# Single-residue swaps in an antibody Fv designed against a SUI1 domain-containing protein

The target was a eukaryotic SUI1 domain-containing protein.

Target sequence: MLLRFICLCALIDAFADAKDDSSIGGGKVHVRVQQRNGRKCLTTVQGLADDLDVKRILKAFKKNFSCNGAIVKDDELGEIIQLSGDQRTNIREFLLDQEICMDAQVVLHGF

Starting Fv, with heavy (HC) and light (LC) chains each numbered sequentially: VH: QVQLKQSGPGLVQPSQSLSITCTVSGFSRRSYETHWVRQSPGKGLEWLGVIERNGNTDYNTPFTSRLSINKDNSKSQVFFKMNSLQSNDTAIYYCARSHYFRIGFFLYWGQGTLVTVSA VL: DILLTQSPVILSVSPGERVSFSCRASQSIDNNLHWYQQRTNGSPRLLIKYASKLRSGIPSRFSGSGSGTDFTLSINSVESEDIADYYCQQKEKDRLTFGAGTKLELK

The two are predicted to dock like this:
């Protein structure tokens, strides 16, 4: 309870500064899990702000989640991160913890 | 409100060492790293080096042999040390911070420390 | 290292005029070019990130453009508080460089 109240105040201050570091303006970051074949799945991350170093983010995902991954470029959707396995929770926690996105920006999609 | 305050001596004798402390006040951001930049009339703004949150350092090539950057996370302090100063090291020295996962720019700057190396 | 060449060295303009600052990179840096203002006795102040993205709180008379090697900072109507030195800065991998700066002065 007390820790959540302190985190909310810090989050408000952090996002005031983060407007200068990122494009926080209603853009959504979509995190989707898709069945690939059999029992394997992929998680994709779409809509990351264009001022982010997507290569550094991918490298951190692969190291911290112990998974494979790649960046796929799409003419309409921009750069999309693909990760092996269901990484939805890991990605959400990472993006919020590293102050890359606001909670309201992250949308998780399941099967 | 993040503020970077610098302290350290302003006058240094030739061949001696320079030490500057950069103190961060406000709440800590997990993904920021601290850089050092100096500004002199002859060379303008020069990047000197960086210390990452995990303590890893990277120094600009001309300074590798005489620069040391350290930190104390419990005190929110970063320590800059440069050895063997000469008169052409006279400059204003800045600490500055950048976000690790963004392409680097410096949103937060210290007030600067004017360092004069006597002739 | 990537060399950033700023021109001209000094810009002299009358209040209300449009002014442009040039920064050229020795090789392509995409949009990884940032602009700073430094007033007398002040620290550098970020104005524009990623060539064209205005920092929050910076007046809309400031704008940036360019990509690759050629970049421009513009002030569409110069005011007296805009008297300062202006610097471009890039980061490629682990190495940062700055331009030598352009001084803005009023006639």
């Amino acid at each position: 309870m007390l820790l959540r109240f302190i985190c909310l105040c810090a989050l408000i201050d952090a996002f005031a500064d983060a407007k200068d570091d990122s494009s926080i303006g209603g853009g959504k970051v979509h995190v989707r899990v898709q069945q690939r074949n059999g029992r394997k799945c992929l998680t994709t991350v779409q809509g990351l702000a264009d001022d982010l170093d997507v290569k550094r983010i991918l490298k951190a995902f692969k190291k911290n989640f112990s998974c494979n991954g790649a960046i796929v470029k799409d003419d309409e959707l921009g750069e999309i991160i693909q990760l092996s396995g269901d990484q939805r929770t890991n990605i959400r926690e990472f993006l919020l913890d590293q102050e890359i996105c606001m909670d309201a920006q992250v949308v998780l999609h399941g099967f | 409100q993040v503020q970077l305050k610098q302290s350290g001596p302003g006058l240094v004798q030739p061949s001696q060492s320079l030490s500057i402390t950069c103190t961060v006040s406000g709440f800590s951001r997990r993904s920021y790293e601290t850089h050092w930049v100096r500004q002199s009339p002859g060379k303008g703004l020069e990047w000197l080096g960086v210390i990452e949150r995990n303590g890893n350092t990277d120094y600009n090539t001309p300074f590798t042999s005489r620069l040391s950057i350290n930190k104390d996370n419990s005190k929110s302090q970063v320590f800059f040390k440069m050895n063997s100063l000469q008169s052409n090291d006279t400059a204003i020295y800045y600490c500055a911070r950048s976000h690790y996962f963004r392409i680097g720019f410096f949103l937060y700057w210290g007030q600067g420390t004017l360092v004069t190396v006597s002739a | 290292d990537i060399l950033l060449t700023q021109s001209p060295v000094i810009l002299s303009v009358s209040p209300g005029e449009r002014v442009s600052f040039s920064c050229r990179a020795s090789q392509s840096i995409d949009n990884n070019l940032h602009w700073y203002q430094q007033r007398t006795n002040g620290s550098p102040r970020l104005l524009i990130k990623y060539a064209s993205k205005l920092r929050s709180g910076i007046p809309s008379r400031f704008s940036g453009s360019g990509s690759g090697t050629d970049f421009t900072l513009s002030i569409n109507s110069v005011e007296s508080e805009d008297i300062a030195d202006y610097y471009c800065q890039q980061k490629e991998k682990d190495r940062l460089t700055f331009g030598a700066g352009t001084k803005l002065e009023l006639k």

All structures and changes in binding described here were computational predictions, not experimental observations.

## 1. HC S31G

The swap HC S31G, in CDR-H1, was predicted to leave binding essentially unchanged. The serine had formed a hydrogen bond to the backbone of target Q98, whereas glycine only grazed that residue. New packing between HC R29 and target E99 may have offset the loss. The starting design remained the parent sequence.

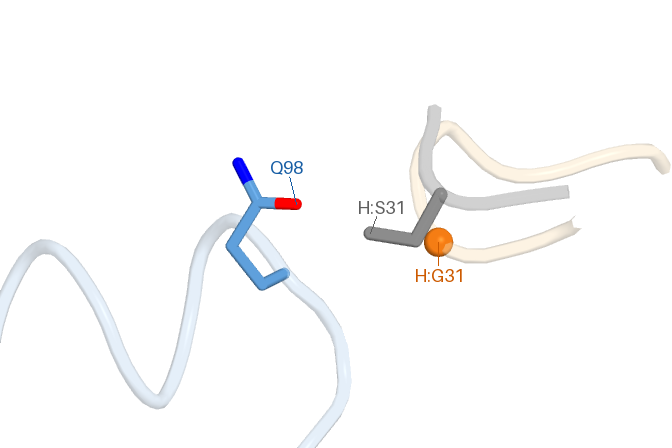
HC S31G beside target Q98, with the old side chain in gray, the new one in orange and target residues in blue. Only one of the repeated predictions is pictured each time, with dashes for its possible hydrogen bonds; some don't hold up in repeat predictions, and the text doesn't count them.

## 2. HC R53Y

In CDR-H2, HC R53Y was predicted to boost binding greatly. The arginine had made no stable contact, and tyrosine only brushed target A60, so direct contacts did not explain the gain. Elsewhere, HC R30 traded its salt bridge with target D97 for one with D21 and packed against target D21 and Q98, while HC S31 lost its hydrogen bond to the Q98 backbone. The benefit may therefore have been indirect. This candidate became the parent sequence.

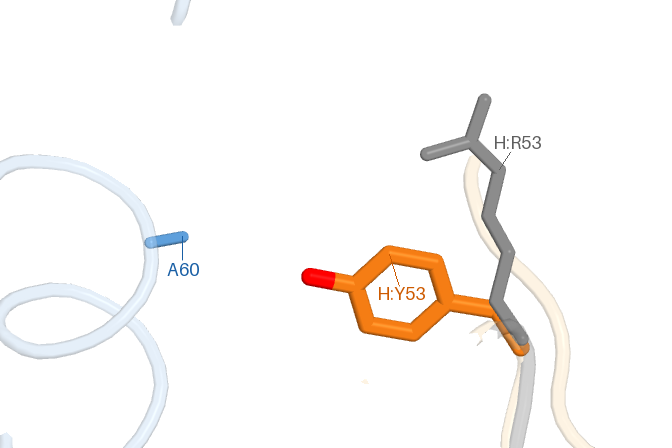
HC R53Y near target A60, with the previous binder superimposed on the new pose.

## 3. HC Y32K

The calculation strongly disfavored HC Y32K in CDR-H1. Lysine replaced the tyrosine's hydrogen bond to target D21 with salt bridges to D21 and E99. However, HC R30 lost its contacts with those same acids, while HC S31 and HC Y108 gained hydrogen bonds. Lysine may have competed for partners already in use, gaining too little to repay the cost of removing water from its charge. The swap was discarded.

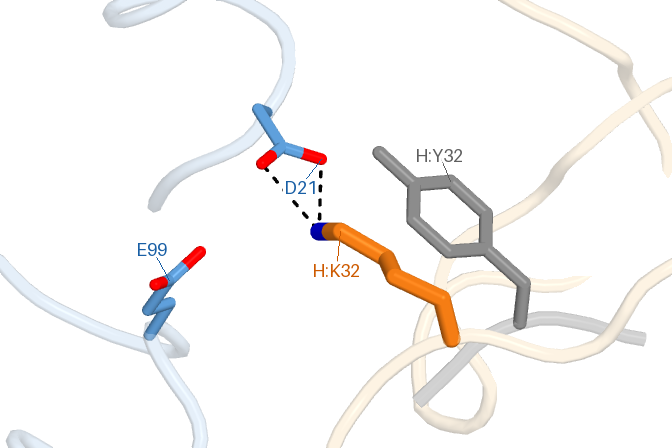
HC Y32K with target D21 and E99.

## 4. HC Y100L

The candidate carrying HC Y100L, in CDR-H3, ranked far worse than the parent sequence. The tyrosine had rested against target R56 and hydrogen-bonded to it through its own backbone. With leucine, the complex could not be modelled reliably, so no new contacts could be assigned. The aromatic ring may have supported both the target arginine and the shape of the loop. Tyrosine was retained.

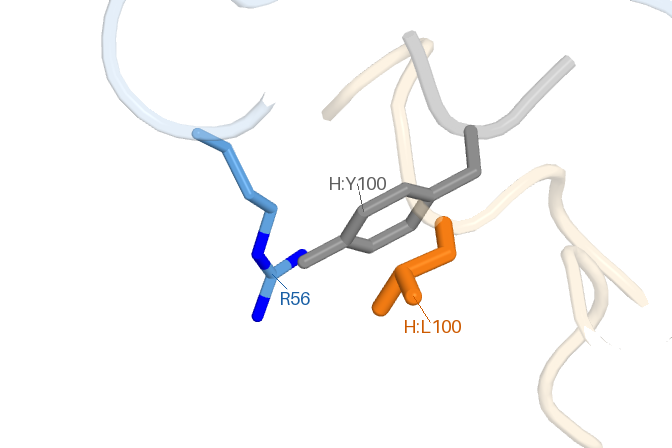
HC Y100L with target R56.

## 5. HC I103P

HC I103P, also in CDR-H3, was predicted to strengthen binding. Isoleucine had shared a main-chain hydrogen bond with target D51, whereas proline packed against D53 in the same target loop. HC L107 lost contact with target D20, but LC K91 no longer sat near the like-charged target R56. Relief of that repulsion may have helped, as may the stiffening that a proline ring gives a backbone. The swap joined HC R53Y in the parent sequence.

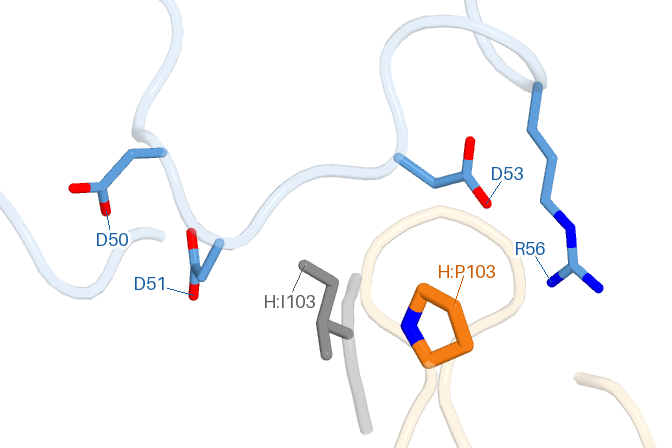
HC I103P among target D50, D51, D53 and R56.

## 6. HC E33Q

A large loss of binding was predicted for HC E33Q in CDR-H1. Glutamate had formed a salt bridge with R56 on a target helix, and the similarly sized but neutral glutamine kept only a hydrogen bond. New contacts from HC P103 to target R56 and from LC Y50 to the target D51 backbone did not compensate. This suggested that the negative charge itself mattered, and the glutamate was kept.

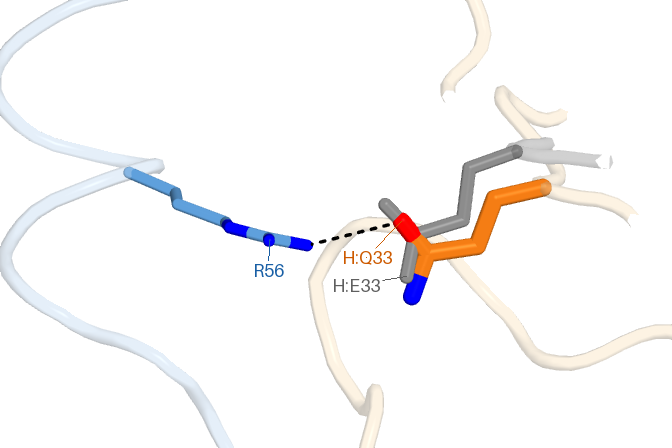
HC E33Q beside target R56.

## 7. HC P103G

With HC P103G in CDR-H3, the design ranked worse. Proline's packing against target D53 gave way to a glancing contact with D51. LC K91 again approached target R56, and HC R30 and HC S31 lost interactions with target E99 and Q98, respectively. New salt bridges, from HC R30 to target D97 and LC D94 to target R56, did not rescue the candidate. Glycine plausibly loosened a loop that proline had restrained, and proline stayed.

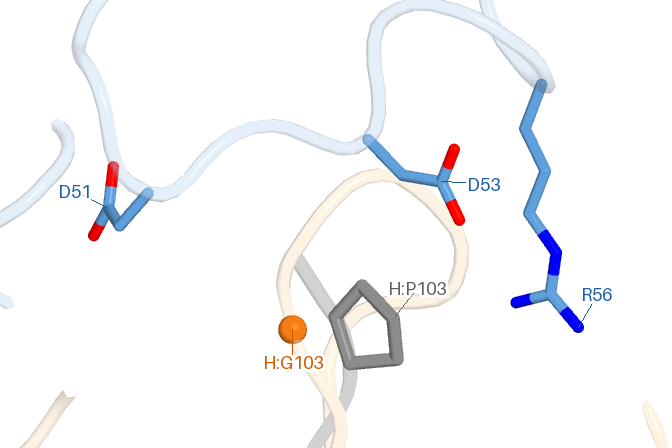
HC P103G with target D51, D53 and R56.

## 8. LC Y50A

The CDR-L2 swap LC Y50A was neither favored nor disfavored by the calculation. Tyrosine had lain against target D51, while alanine made no lasting contact, and HC P103 gained packing against target R56. The ring thus appeared dispensable despite its place at the interface. The parent sequence was unchanged.

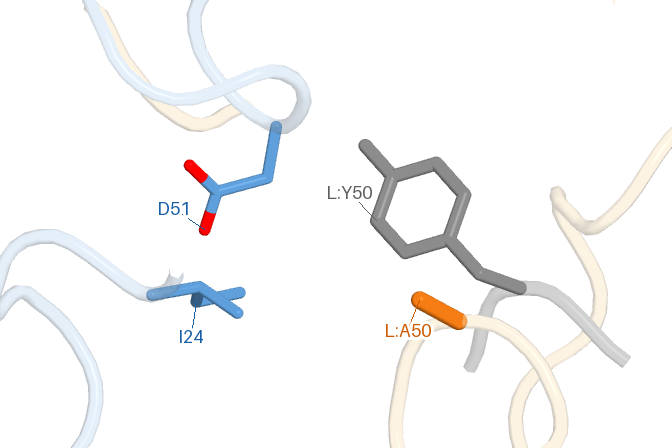
LC Y50A with target I24 and D51.

## 9. HC E33Y

HC E33Y, in CDR-H1, was predicted to weaken binding. The salt bridge to target R56 disappeared, tyrosine found no stable partner, and the Fv shifted on the target. HC R30 lost its hold on target Q98 and E99, although other contacts formed, including a salt bridge from LC K49 to target D51. As with glutamine, the missing negative charge was the likely cause. The swap was not carried forward.

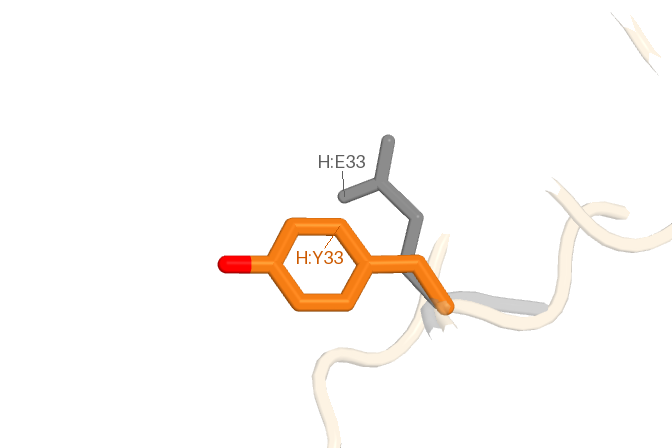
HC E33Y, with the previous binder superimposed on the new pose and no target residue near enough to be drawn.

## 10. HC S31R

Introducing HC S31R into CDR-H1 made little difference to predicted binding. The hydrogen bond from this position's backbone to target Q98 survived, and packing by arginine replaced the serine's side-chain hydrogen bond. HC R29 added a backbone hydrogen bond to target Q98, and LC S56 reached target D20. Together with the glycine result, this suggested a position tolerant of very different side chains. The parent sequence kept its serine.

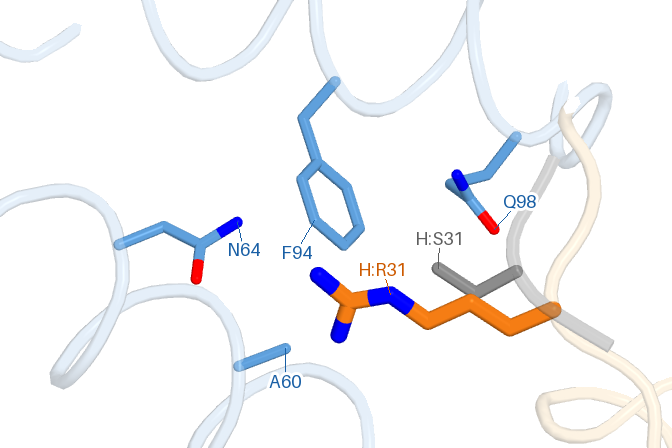
HC S31R among target A60, N64, F94 and Q98.

## 11. HC R30A

HC R30A, in CDR-H1, was favored by the calculation. Alanine gave up the arginine's salt bridges with target D21 and E99 and its packing against D21, yet still fitted against target Q98 and E99. HC S28 gained a hydrogen bond to target E99, and HC P103 packed against target R56. The salt bridges may have been worth less than the cost of immobilizing and desolvating a long charged side chain. This candidate became the parent sequence.

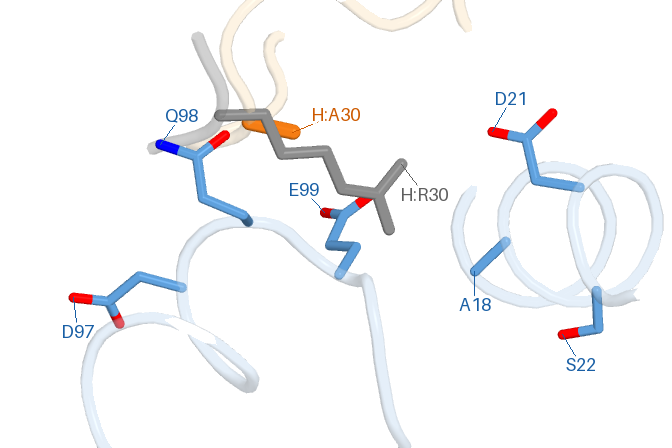
HC R30A with target A18, D21, S22, D97, Q98 and E99.

## 12. LC Y50F

The candidate with LC Y50F in CDR-L2 ranked about level with the parent sequence. Phenylalanine packed against target D51 as tyrosine had, and HC Q1 picked up a contact with target A14. In keeping with the alanine result, neither the hydroxyl nor the ring seemed to contribute much. The swap was not adopted.

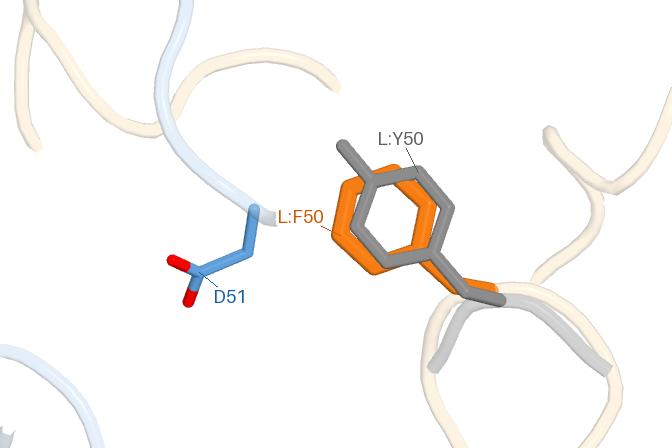
LC Y50F beside target D51.

## 13. HC Y32A

No appreciable change in binding was predicted for HC Y32A in CDR-H1. In this parent sequence, tyrosine only skimmed target D21 and E99, so alanine's lack of contact cost little. The earlier penalty for lysine may therefore have reflected the added charge more than the missing ring, although the parent sequences differed. Tyrosine remained in place.

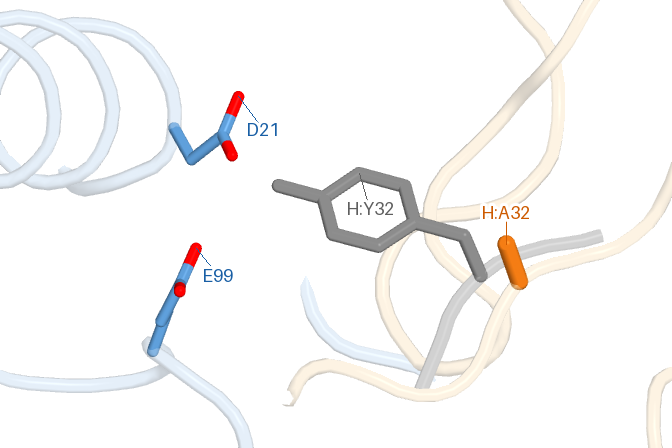
HC Y32A with target D21 and E99.

## 14. HC R102V

In CDR-H3, HC R102V was predicted to diminish binding sharply. Arginine had formed a salt bridge with target D51, packed against D51 and L52, and hydrogen-bonded to the target backbone at D21 and I100. Valine kept only the packing against D51, and the binding pose moved. A short nonpolar side chain apparently could not tie these separate stretches of the target together. The candidate was set aside.

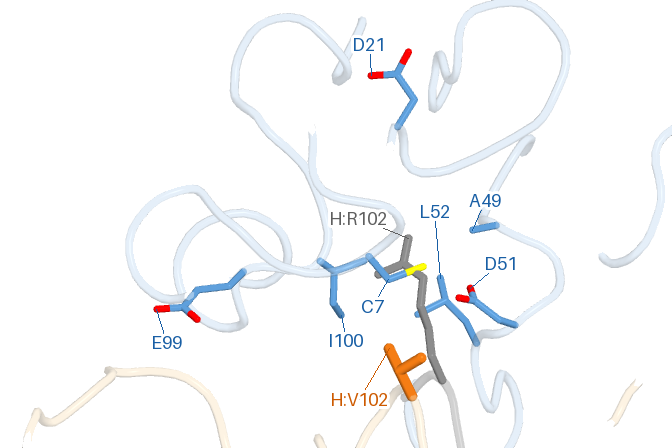
HC R102V among target C7, D21, A49, D51, L52, E99 and I100.

## 15. HC R29L

The CDR-H1 swap HC R29L ranked far worse. Arginine had packed against target D97 and formed a salt bridge with it, whereas leucine made no persistent contact. HC S28 and HC A30 also lost their target contacts, and LC K91 came near target R56 again, although HC Y32 engaged target E99. The arginine probably anchored this part of CDR-H1 for its neighbors, and it was retained.

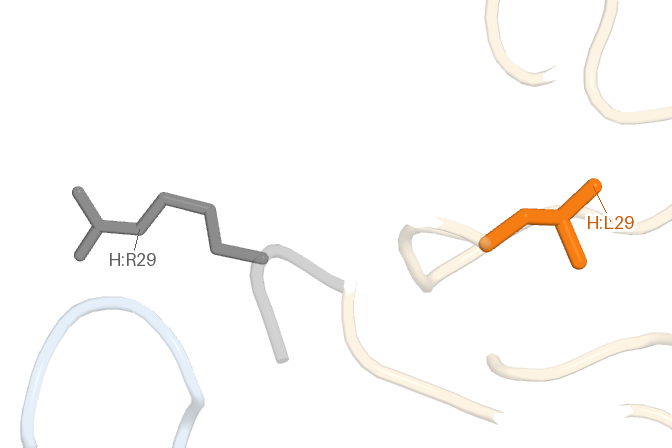
HC R29L, with the earlier binder overlaid on the new pose and no target residue within drawing range.

## 16. LC R55E

Reversing a charge in CDR-L2 with LC R55E left predicted binding much as it was. Arginine had made only marginal contact with target D20, and glutamate had no stable partner. The position was probably too peripheral for its charge to matter, even near an acidic surface. The parent sequence stood.

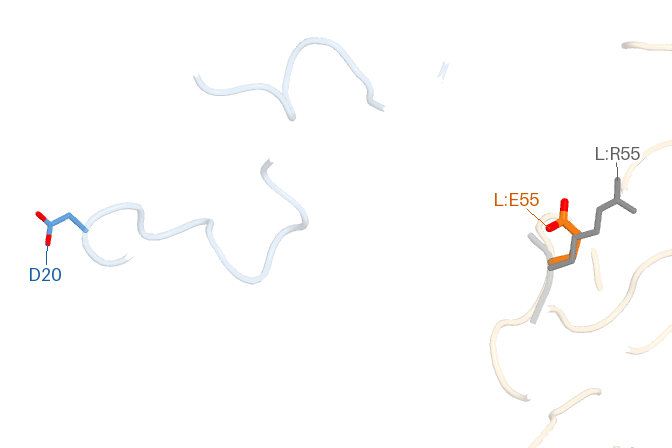
LC R55E near target D20.

## 17. HC R102S

HC R102S, in CDR-H3, was heavily disfavored by the calculation. Serine hydrogen-bonded to the backbone of target D51, but the arginine's salt bridge, packing and links to target D21 and I100 were gone. Polarity without length or positive charge appeared insufficient, and the swap was rejected.

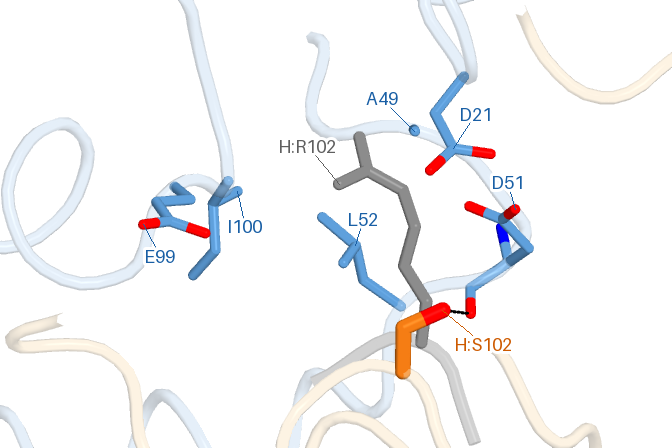
HC R102S with target D21, A49, D51, L52, E99 and I100.

## 18. HC R102Y

At the same CDR-H3 position, HC R102Y was predicted to weaken binding greatly. Tyrosine preserved the packing against target D51 and L52 and hydrogen-bonded to D51, which also gained a salt bridge from LC K53. It did not reproduce the arginine's own salt bridge or its bonds to the target backbone at D21 and I100. Alongside valine and serine, this pointed to a need for the charged, hydrogen-donating guanidinium group. Arginine was kept.

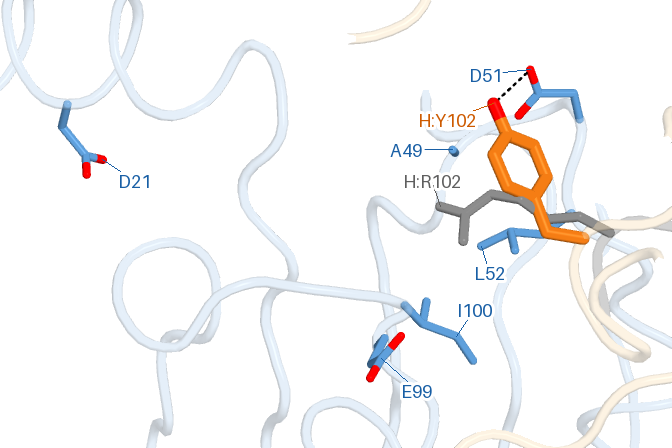
HC R102Y among target D21, A49, D51, L52, E99 and I100.

## Final design and interface preferences

The best design was candidate 11, which combined HC R53Y, HC I103P and HC R30A with an unchanged LC. It ranked far better than the starting Fv, and its interface was predicted with confidence.

Final sequence: VH: QVQLKQSGPGLVQPSQSLSITCTVSGFSRASYETHWVRQSPGKGLEWLGVIEYNGNTDYNTPFTSRLSINKDNSKSQVFFKMNSLQSNDTAIYYCARSHYFRPGFFLYWGQGTLVTVSA VL: DILLTQSPVILSVSPGERVSFSCRASQSIDNNLHWYQQRTNGSPRLLIKYASKLRSGIPSRFSGSGSGTDFTLSINSVESEDIADYYCQQKEKDRLTFGAGTKLELK

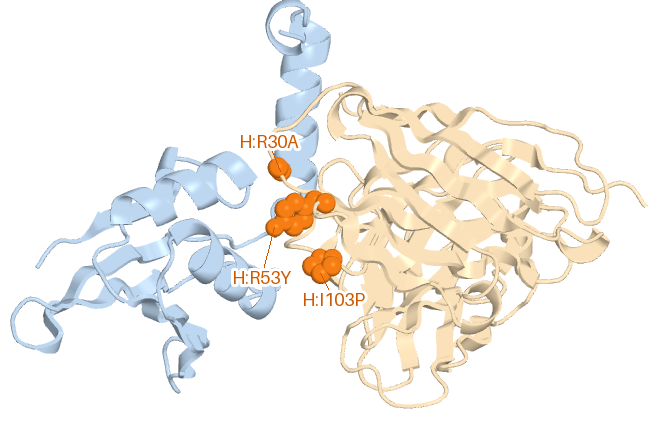
The whole final complex, with the target in pale blue, the binder in pale orange and side chains that differ from the start as orange spheres.

The predictions favored precisely placed charges: arginine at HC 102 for target D51 and the backbone of D21 and I100, arginine at HC 29 for target D97, and glutamate at HC 33 for target R56. They also favored tyrosine over leucine at HC 100, against target R56. In the model, HC E52 paired with that same arginine, and HC F101 lay against target R56, I57, A60, F94, Q98 and I100, although neither binder position was varied.

Around these anchors, the calculation preferred a rigid proline at HC 103, a small alanine at HC 30 and, for reasons the contacts left unclear, tyrosine over arginine at HC 53. It was indifferent to the swaps tried at HC 31, LC 50 and LC 55, and to alanine at HC 32. The predictions argued against neutralizing the charged anchors, placing glycine at HC 103, or adding a positive charge simply because target acids lay nearby, as with lysine at HC 32.